The target is the archaeal translation initiation factor IF-2 subunit beta, and the starting design is a 93-residue helical minibinder.

Target sequence: MKSYEELLKKAKEQLPEVASEKARFEIPVFESFIQGSETIISNFVEVANKVERDPAHLQKFILSEAGTSGTLSGQRLTFKGNKTPKFLNLKLSDYYKAFVACKQCDLPDTILNEGDDSAELKCKACGTNYMVKVL

Starting design: PSAEELRRMADEMTEDSTPFERLDLLRKRSAFLIRMSRNDIKMLNFIESFIKDILELVEAAKKENPEEREELEELEENLEDQLEVVRRLKRQQ

Predicted complex (target, then binder):
Amino acid sequence: MKSYEELLKKAKEQLPEVASEKARFEIPVFESFIQGSETIISNFVEVANKVERDPAHLQKFILSEAGTSGTLSGQRLTFKGNKTPKFLNLKLSDYYKAFVACKQCDLPDTILNEGDDSAELKCKACGTNYMVKVL
Amino acid sequence: PSAEELRRMADEMTEDSTPFERLDLLRKRSAFLIRMSRNDIKMLNFIESFIKDILELVEAAKKENPEEREELEELEENLEDQLEVVRRLKRQQ
């Protein structure tokens, strides 16, 4: 077992002064199509799982941004109105920035803790926590 | 925090600093290293080993300092979370 002093010395000897090139987490992509007057996101739950968020939370955001109501069934979110994949994936990017990526270190390794009238994001990498918008 | 802030925090440690305070400084150091070295596999290997070594000290500190047990258990959880992050970053290399 190494001592505290040994670990502190070891850490001080490893002093990067310039951040390495940022690795970007690849944001998953919604797969969607329009059918009549409705839009269907066929991989909705899969996307929520990839960003490690409750599908209900992602659904609330997407439906609010689309200005409509919808139904989640199986892997699919179906909602009234015709929205393009481009629109939906821009909104997914907005969601990622607001509720997934840490504002301090940009890593996606975060936990969203929802209370009654509050929401907190905690970063597993840097330990920062802060309040985010309540949906 | 920056490298300069971490140096200042280390210089401010005294003989009266608690085991928790000393070990939490090491956690803050590992957080800094993760942020700065996310694409460097050699550094990620070092950071993983470093976090594991801190976890051993935390386990020993929990046994020797029952009055700080809650704080040390929270610190342990945070370090385990950091370990998961480092392992994810290594897989993406």

All structures and outcomes here are computed predictions, not laboratory measurements. Binder helices 2 and 3 lie against the target's N-terminal helix, around target Tyr4, Leu7, Leu8 and Ala11. The binder loop between them reaches target Glu21 to Ala23, while helix 4 meets target Asp109 and Lys122 to Ala125. Every mutation is in the binder and is made on the baseline, the best design so far.

## Mutant 1

F46Y/L89V renders the binder less potent in the prediction. Tyr46 keeps phenylalanine's contacts with target Lys10 and Gln14, while the shorter Val89 loses a faint contact with target Leu107. Salt bridges form elsewhere, but binder Met36 and Arg38 each lose a hydrogen bond. The cost cannot be assigned to either mutation.

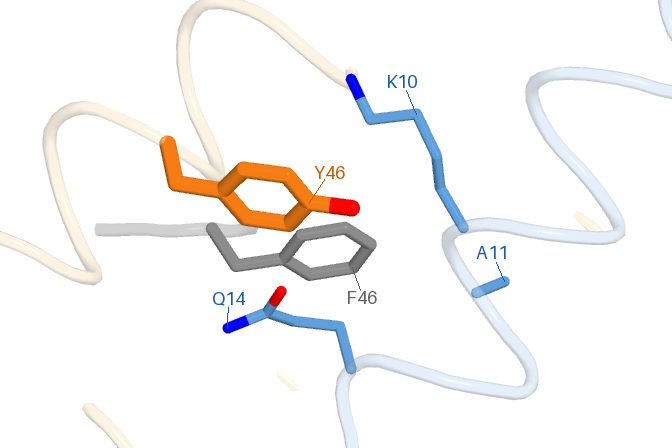
F46Y beside target Lys10, Ala11 and Gln14, with the old side chain gray, the new one orange and target residues blue. These views use one predicted model apiece and draw its polar contacts as dashes; the text follows the consensus of the predictions, so the two can differ.

## Mutant 2

The binder bearing L57F/Q82D is predicted to stick far worse than the baseline, and no reliable complex emerges. Binder Leu57 normally nestles against target Met1, Ser3, Tyr4 and Leu7, where a ring may not fit. Aspartate may be too short to replace binder Gln82's hydrogen bond to the target Ala125 backbone.

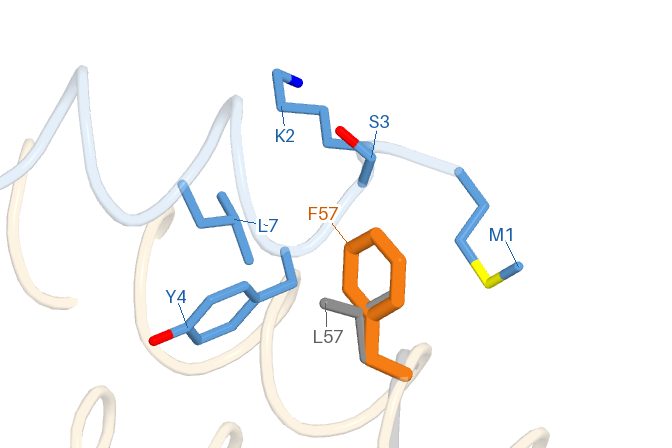
L57F, overlaid on the earlier pose, beside target Met1, Ser3, Tyr4 and Leu7.

## Mutant 3

Our model suggests that L33V/V85D severely hinders recognition, leaving the binder's placement uncertain. Valine shortens the side chain that touches target Pro16. Asp85 replaces a nonpolar contact with target Asp109, Lys124 and Ala125, and could repel Asp109.

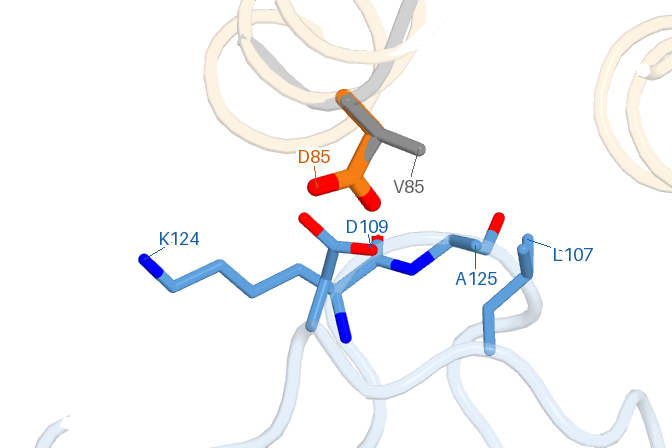
V85D, overlaid on the earlier pose, beside target Asp109, Lys124 and Ala125.

## Mutant 4

R22S/L25F likely makes a poorer binder than the baseline. Ser22 still touches target Tyr4, and Phe25 trades a glancing contact with Tyr4 for packing against target Leu8. The contacts do not explain the decline, although serine offers less surface to cover an aromatic ring.

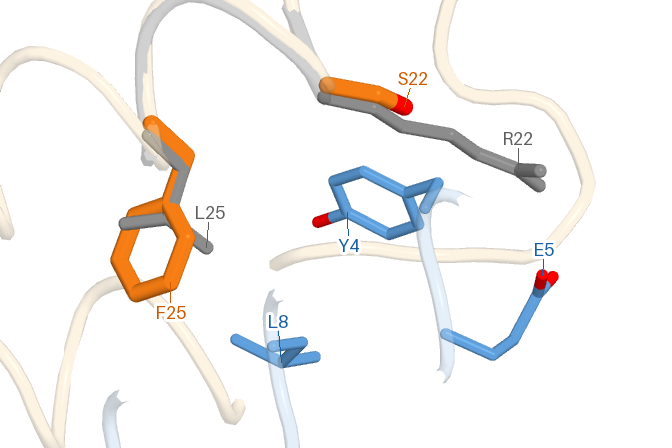
R22S/L25F beside target Tyr4, Glu5 and Leu8.

## Mutant 5

With E56P/E84F, recognition is expected to deteriorate sharply. Pro56 retains the contact with target Met1, but proline lacks a backbone NH and may distort helix 3. Phe84 only grazes target Lys124, with which glutamate forms a salt bridge.

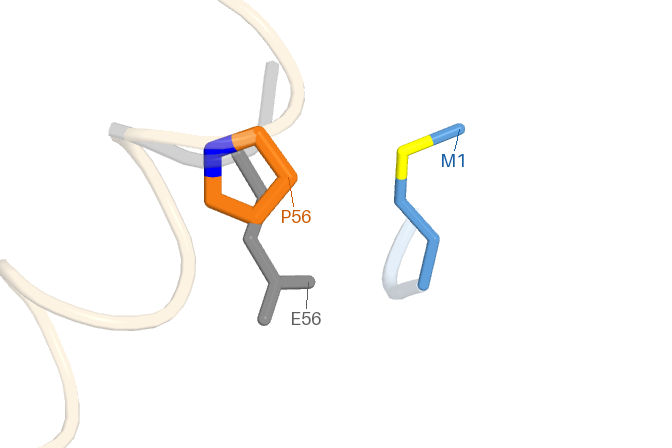
E56P beside target Met1, with the old binder overlaid on the new pose.

## Mutant 6

R38D/I54D renders the binder much less potent in the model, which cannot settle on a complex. Binder Arg38 lies against target Lys22 and Leu107 and donates a hydrogen bond to the Cys105 backbone, which aspartate cannot do. Binder Ile54 only brushes target Leu7, so a charge there might chiefly disturb the binder's fold.

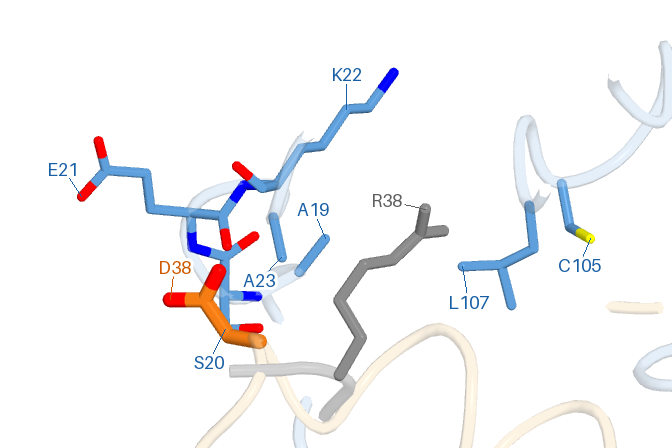
R38D, overlaid on the earlier pose, near target Lys22, Cys105 and Leu107.

## Mutant 7

The binder bearing M36K/N39E is predicted to stick far worse, with no dependable docking. Binder Met36 covers target Pro16, Val18 and Ala19, and binder Asn39 hydrogen-bonds to the backbone of target Glu21 and Ala23. Charges may be poorly accommodated against this stretch.

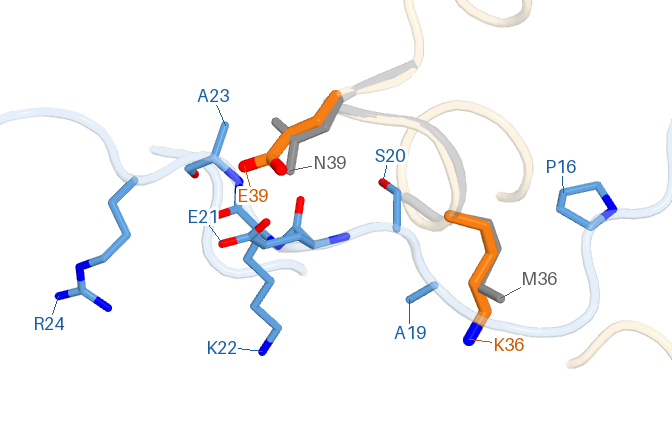
M36K/N39E, overlaid on the earlier pose, along target Pro16 and Ala19 to Arg24.

## Mutant 8

Our model suggests that A10R/A31I greatly hinders recognition, and it finds no convincing arrangement. The original alanines sit against target Leu8 and Cys126, respectively. Either the long arginine or the branched isoleucine could crowd its site.

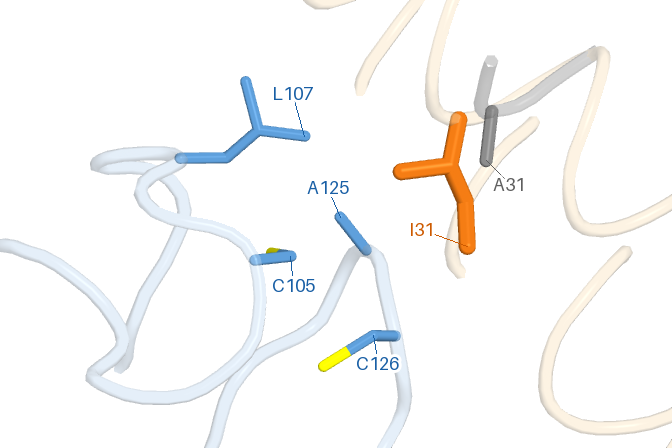
A31I beside target Cys105, Leu107, Ala125 and Cys126.

## Mutant 9

M36R likely gives a poorer binder. Arginine hydrogen-bonds to the target Val18 backbone and touches Ser20, but gives up methionine's packing on target Pro16, Val18 and Ala19 and its hydrogen bonds with Ser20. Together with mutant 7, this suggests a preference for a nonpolar side chain over a positive one.

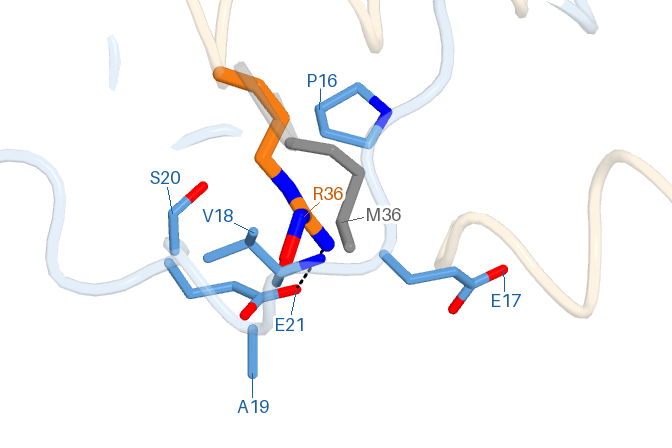
M36R beside target Pro16 to Glu21.

## Mutant 10

With M43N/F50L, predicted recognition deteriorates. Asn43 replaces packing against target Gln14 with a hydrogen bond, and Leu50 still touches target Leu7 and Ala11. Both side chains are smaller, so reduced nonpolar coverage of the target helix is a plausible cause.

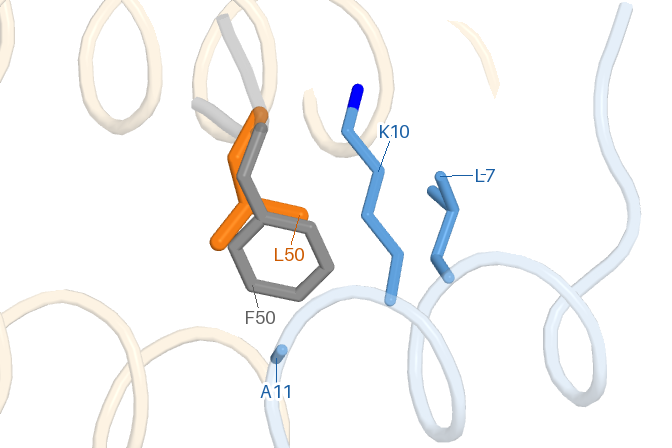
F50L beside target Leu7, Lys10 and Ala11.

## Mutant 11

E84Y/R88E renders the binder far less potent in the prediction, with no well-defined complex. Tyrosine cannot keep binder Glu84's salt bridge to target Lys124. Glu88 puts a negative charge where arginine pairs with target Asp109, probably turning attraction into repulsion.

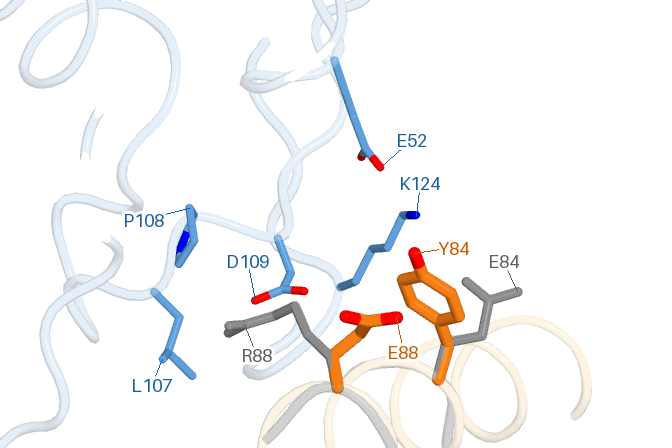
E84Y/R88E, overlaid on the earlier pose, near target Glu52, Asp109 and Lys124.

## Mutant 12

The binder bearing A31H/I54T is predicted to stick better and becomes the baseline. Alanine at 31 touches only target Cys126, whereas histidine also reaches Cys105 and Ala125. Thr54, like isoleucine, only skims target Leu7, and binder Arg38 gains a salt bridge to target Asp109. Histidine's broader contact is the likelier explanation, though it is not tested alone. It also argues that bulk at 31 is not by itself the problem in mutant 8.

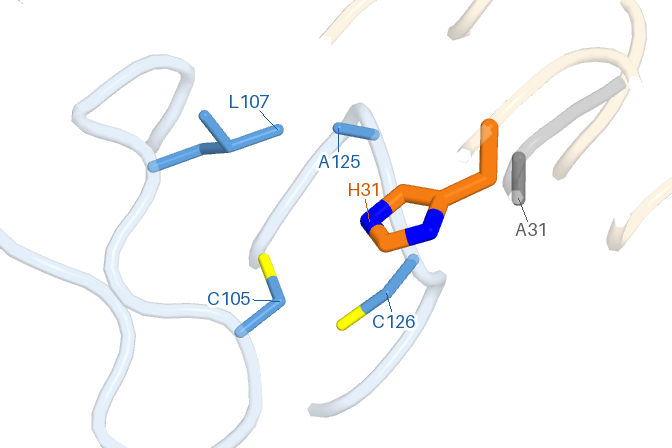
A31H beside target Cys105, Leu107, Ala125 and Cys126.

## Mutant 13

Our model suggests that R7L/L57I strongly hinders recognition, and the binder takes no reliable position. In this baseline, binder Arg7 touches target Leu15 and hydrogen-bonds to the Pro16 backbone, a bond that leucine's side chain cannot make. Isoleucine at 57 branches nearer the backbone and may fit less well against target Tyr4 and Leu7.

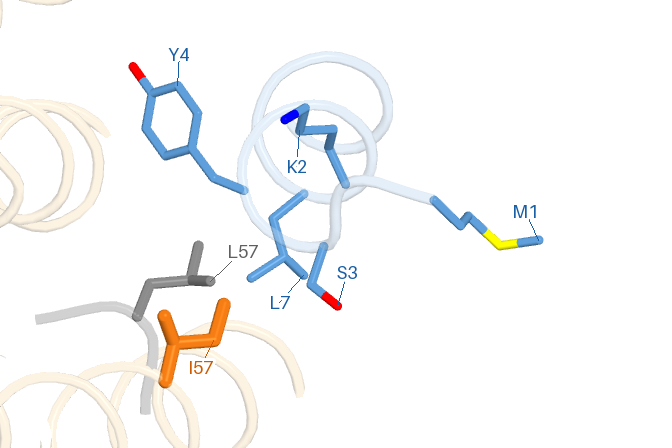
L57I beside target Met1 to Tyr4 and Leu7.

## Mutant 14

R29I/D81A likely makes a much poorer binder. Ile29 keeps contact with target Ala11 but loses Leu8. Ala81 gives up aspartate's salt bridge to target Lys122 and its packing on Lys124. Binder His31 also slips away from target Ala125 and Cys126, so both ends of the interface appear to suffer.

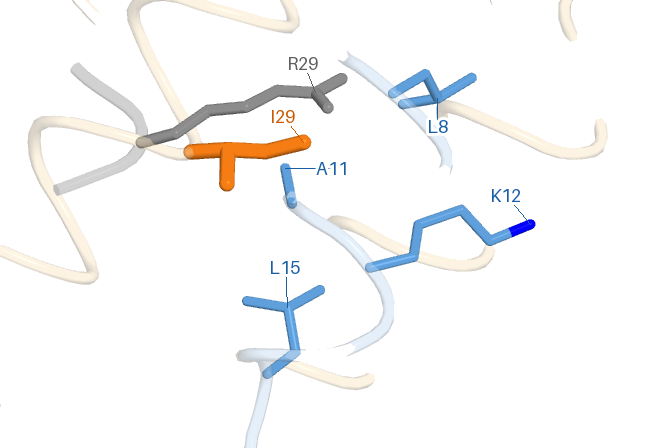
R29I beside target Leu8, Ala11, Lys12 and Leu15.

## Mutant 15

With E77R, recognition is expected to deteriorate. Binder Glu77 forms a salt bridge with target Lys122, whereas arginine makes no lasting contact, and binder Asn78 loses its hydrogen bond to the target Lys124 backbone. This single charge reversal suggests that the lysine favors an acidic partner.

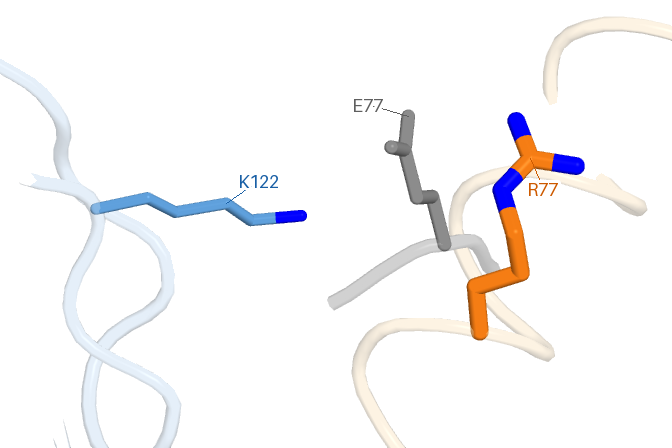
E77R near target Lys122.

## Mutant 16

R22K renders the binder more potent in the model and joins the baseline. Lysine lies against target Tyr4 as arginine does, and binder Leu33 and Met36 regain contact with target Pro16. The local contacts do not explain the gain, which may reflect a subtle shift of helix 2.

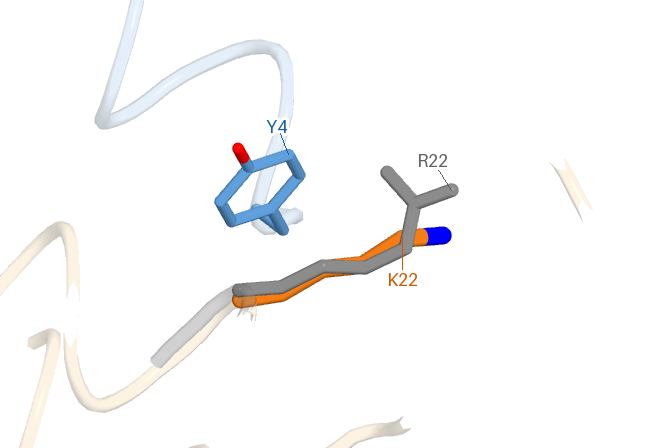
R22K beside target Tyr4.

## Mutant 17

The binder bearing R29W is predicted to stick about as well as the baseline, and the mutation is not kept. Tryptophan adds target Leu8 and Leu15 to arginine's contacts with Ala11 and Lys12. However, binder Phe32, Leu33 and Met36 leave target Pro16, perhaps canceling the benefit.

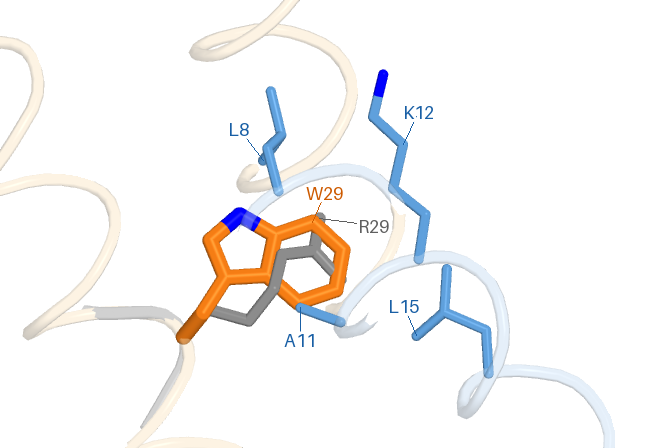
R29W beside target Leu8, Ala11, Lys12 and Leu15.

## Mutant 18

Our model suggests that L57W/Q82E severely hinders recognition, yielding no credible complex. Tryptophan may overfill leucine's site by target Tyr4 and Leu7. Glutamate matches glutamine's length but lacks the amide donor that probably bonds to the target Ala125 backbone. As in mutant 2, the two effects cannot be separated.

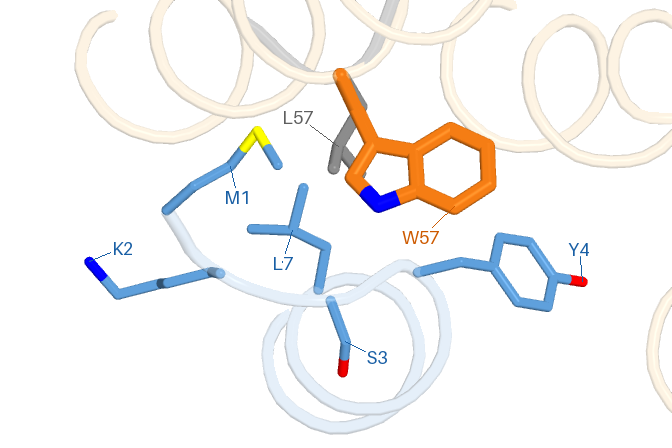
L57W, overlaid on the earlier pose, beside target Met1, Ser3, Tyr4 and Leu7.

## Mutant 19

R7N/E74K likely makes a better binder, and both mutations are kept. Binder Arg7 has no persistent target contact in this baseline, whereas Asn7 rests against target Lys12. Position 74 stays clear of the target with either side chain. Removing a positive charge near Lys12 may help, but neither mutation is tested alone.

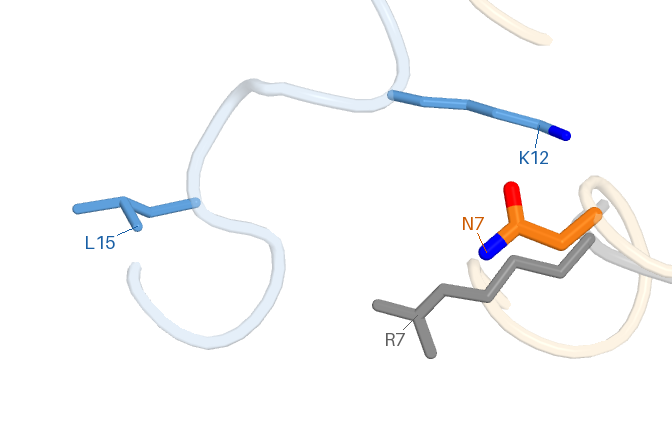
R7N beside target Lys12 and Leu15.

## Final design

Mutant 19 is the best design overall and carries R7N/R22K/A31H/I54T/E74K. Its modelled interface is confident, and it is predicted to bind far better than the starting design.

Final sequence: PSAEELNRMADEMTEDSTPFEKLDLLRKRSHFLIRMSRNDIKMLNFIESFIKDTLELVEAAKKENPEEREELEKLEENLEDQLEVVRRLKRQQ

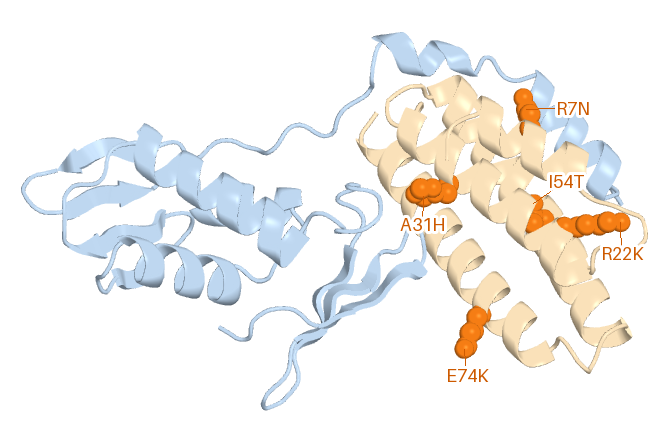
The final complex, with the target pale blue, the binder pale orange and side chains that differ from the start as orange spheres.

## What the target favors

Along the target's N-terminal helix, the predictions favor nonpolar coverage of Tyr4, Leu7, Leu8 and Ala11 by binder Leu26, Phe50 and Leu57, with binder Met43 and Phe46 near target Gln14. Lysine is preferred to arginine at binder position 22, and methionine to arginine at 36. Every replacement of binder Leu57 fares much worse, though always alongside another mutation.

At the other end, they favor binder His31 against target Cys105, Ala125 and Cys126, and the amide of binder Gln82 at the target Ala125 backbone. Charges are best matched, with acidic binder residues 77 and 81 facing target Lys122, and binder Arg38 and Arg88 facing target Asp109 and Glu52.

The predictions argue against reversing these charges, placing an acid at binder 82 or 85, or putting proline within helix 3, although most of this evidence comes from paired mutations. Extra contact alone, as with binder Trp29, does not ensure better predicted binding.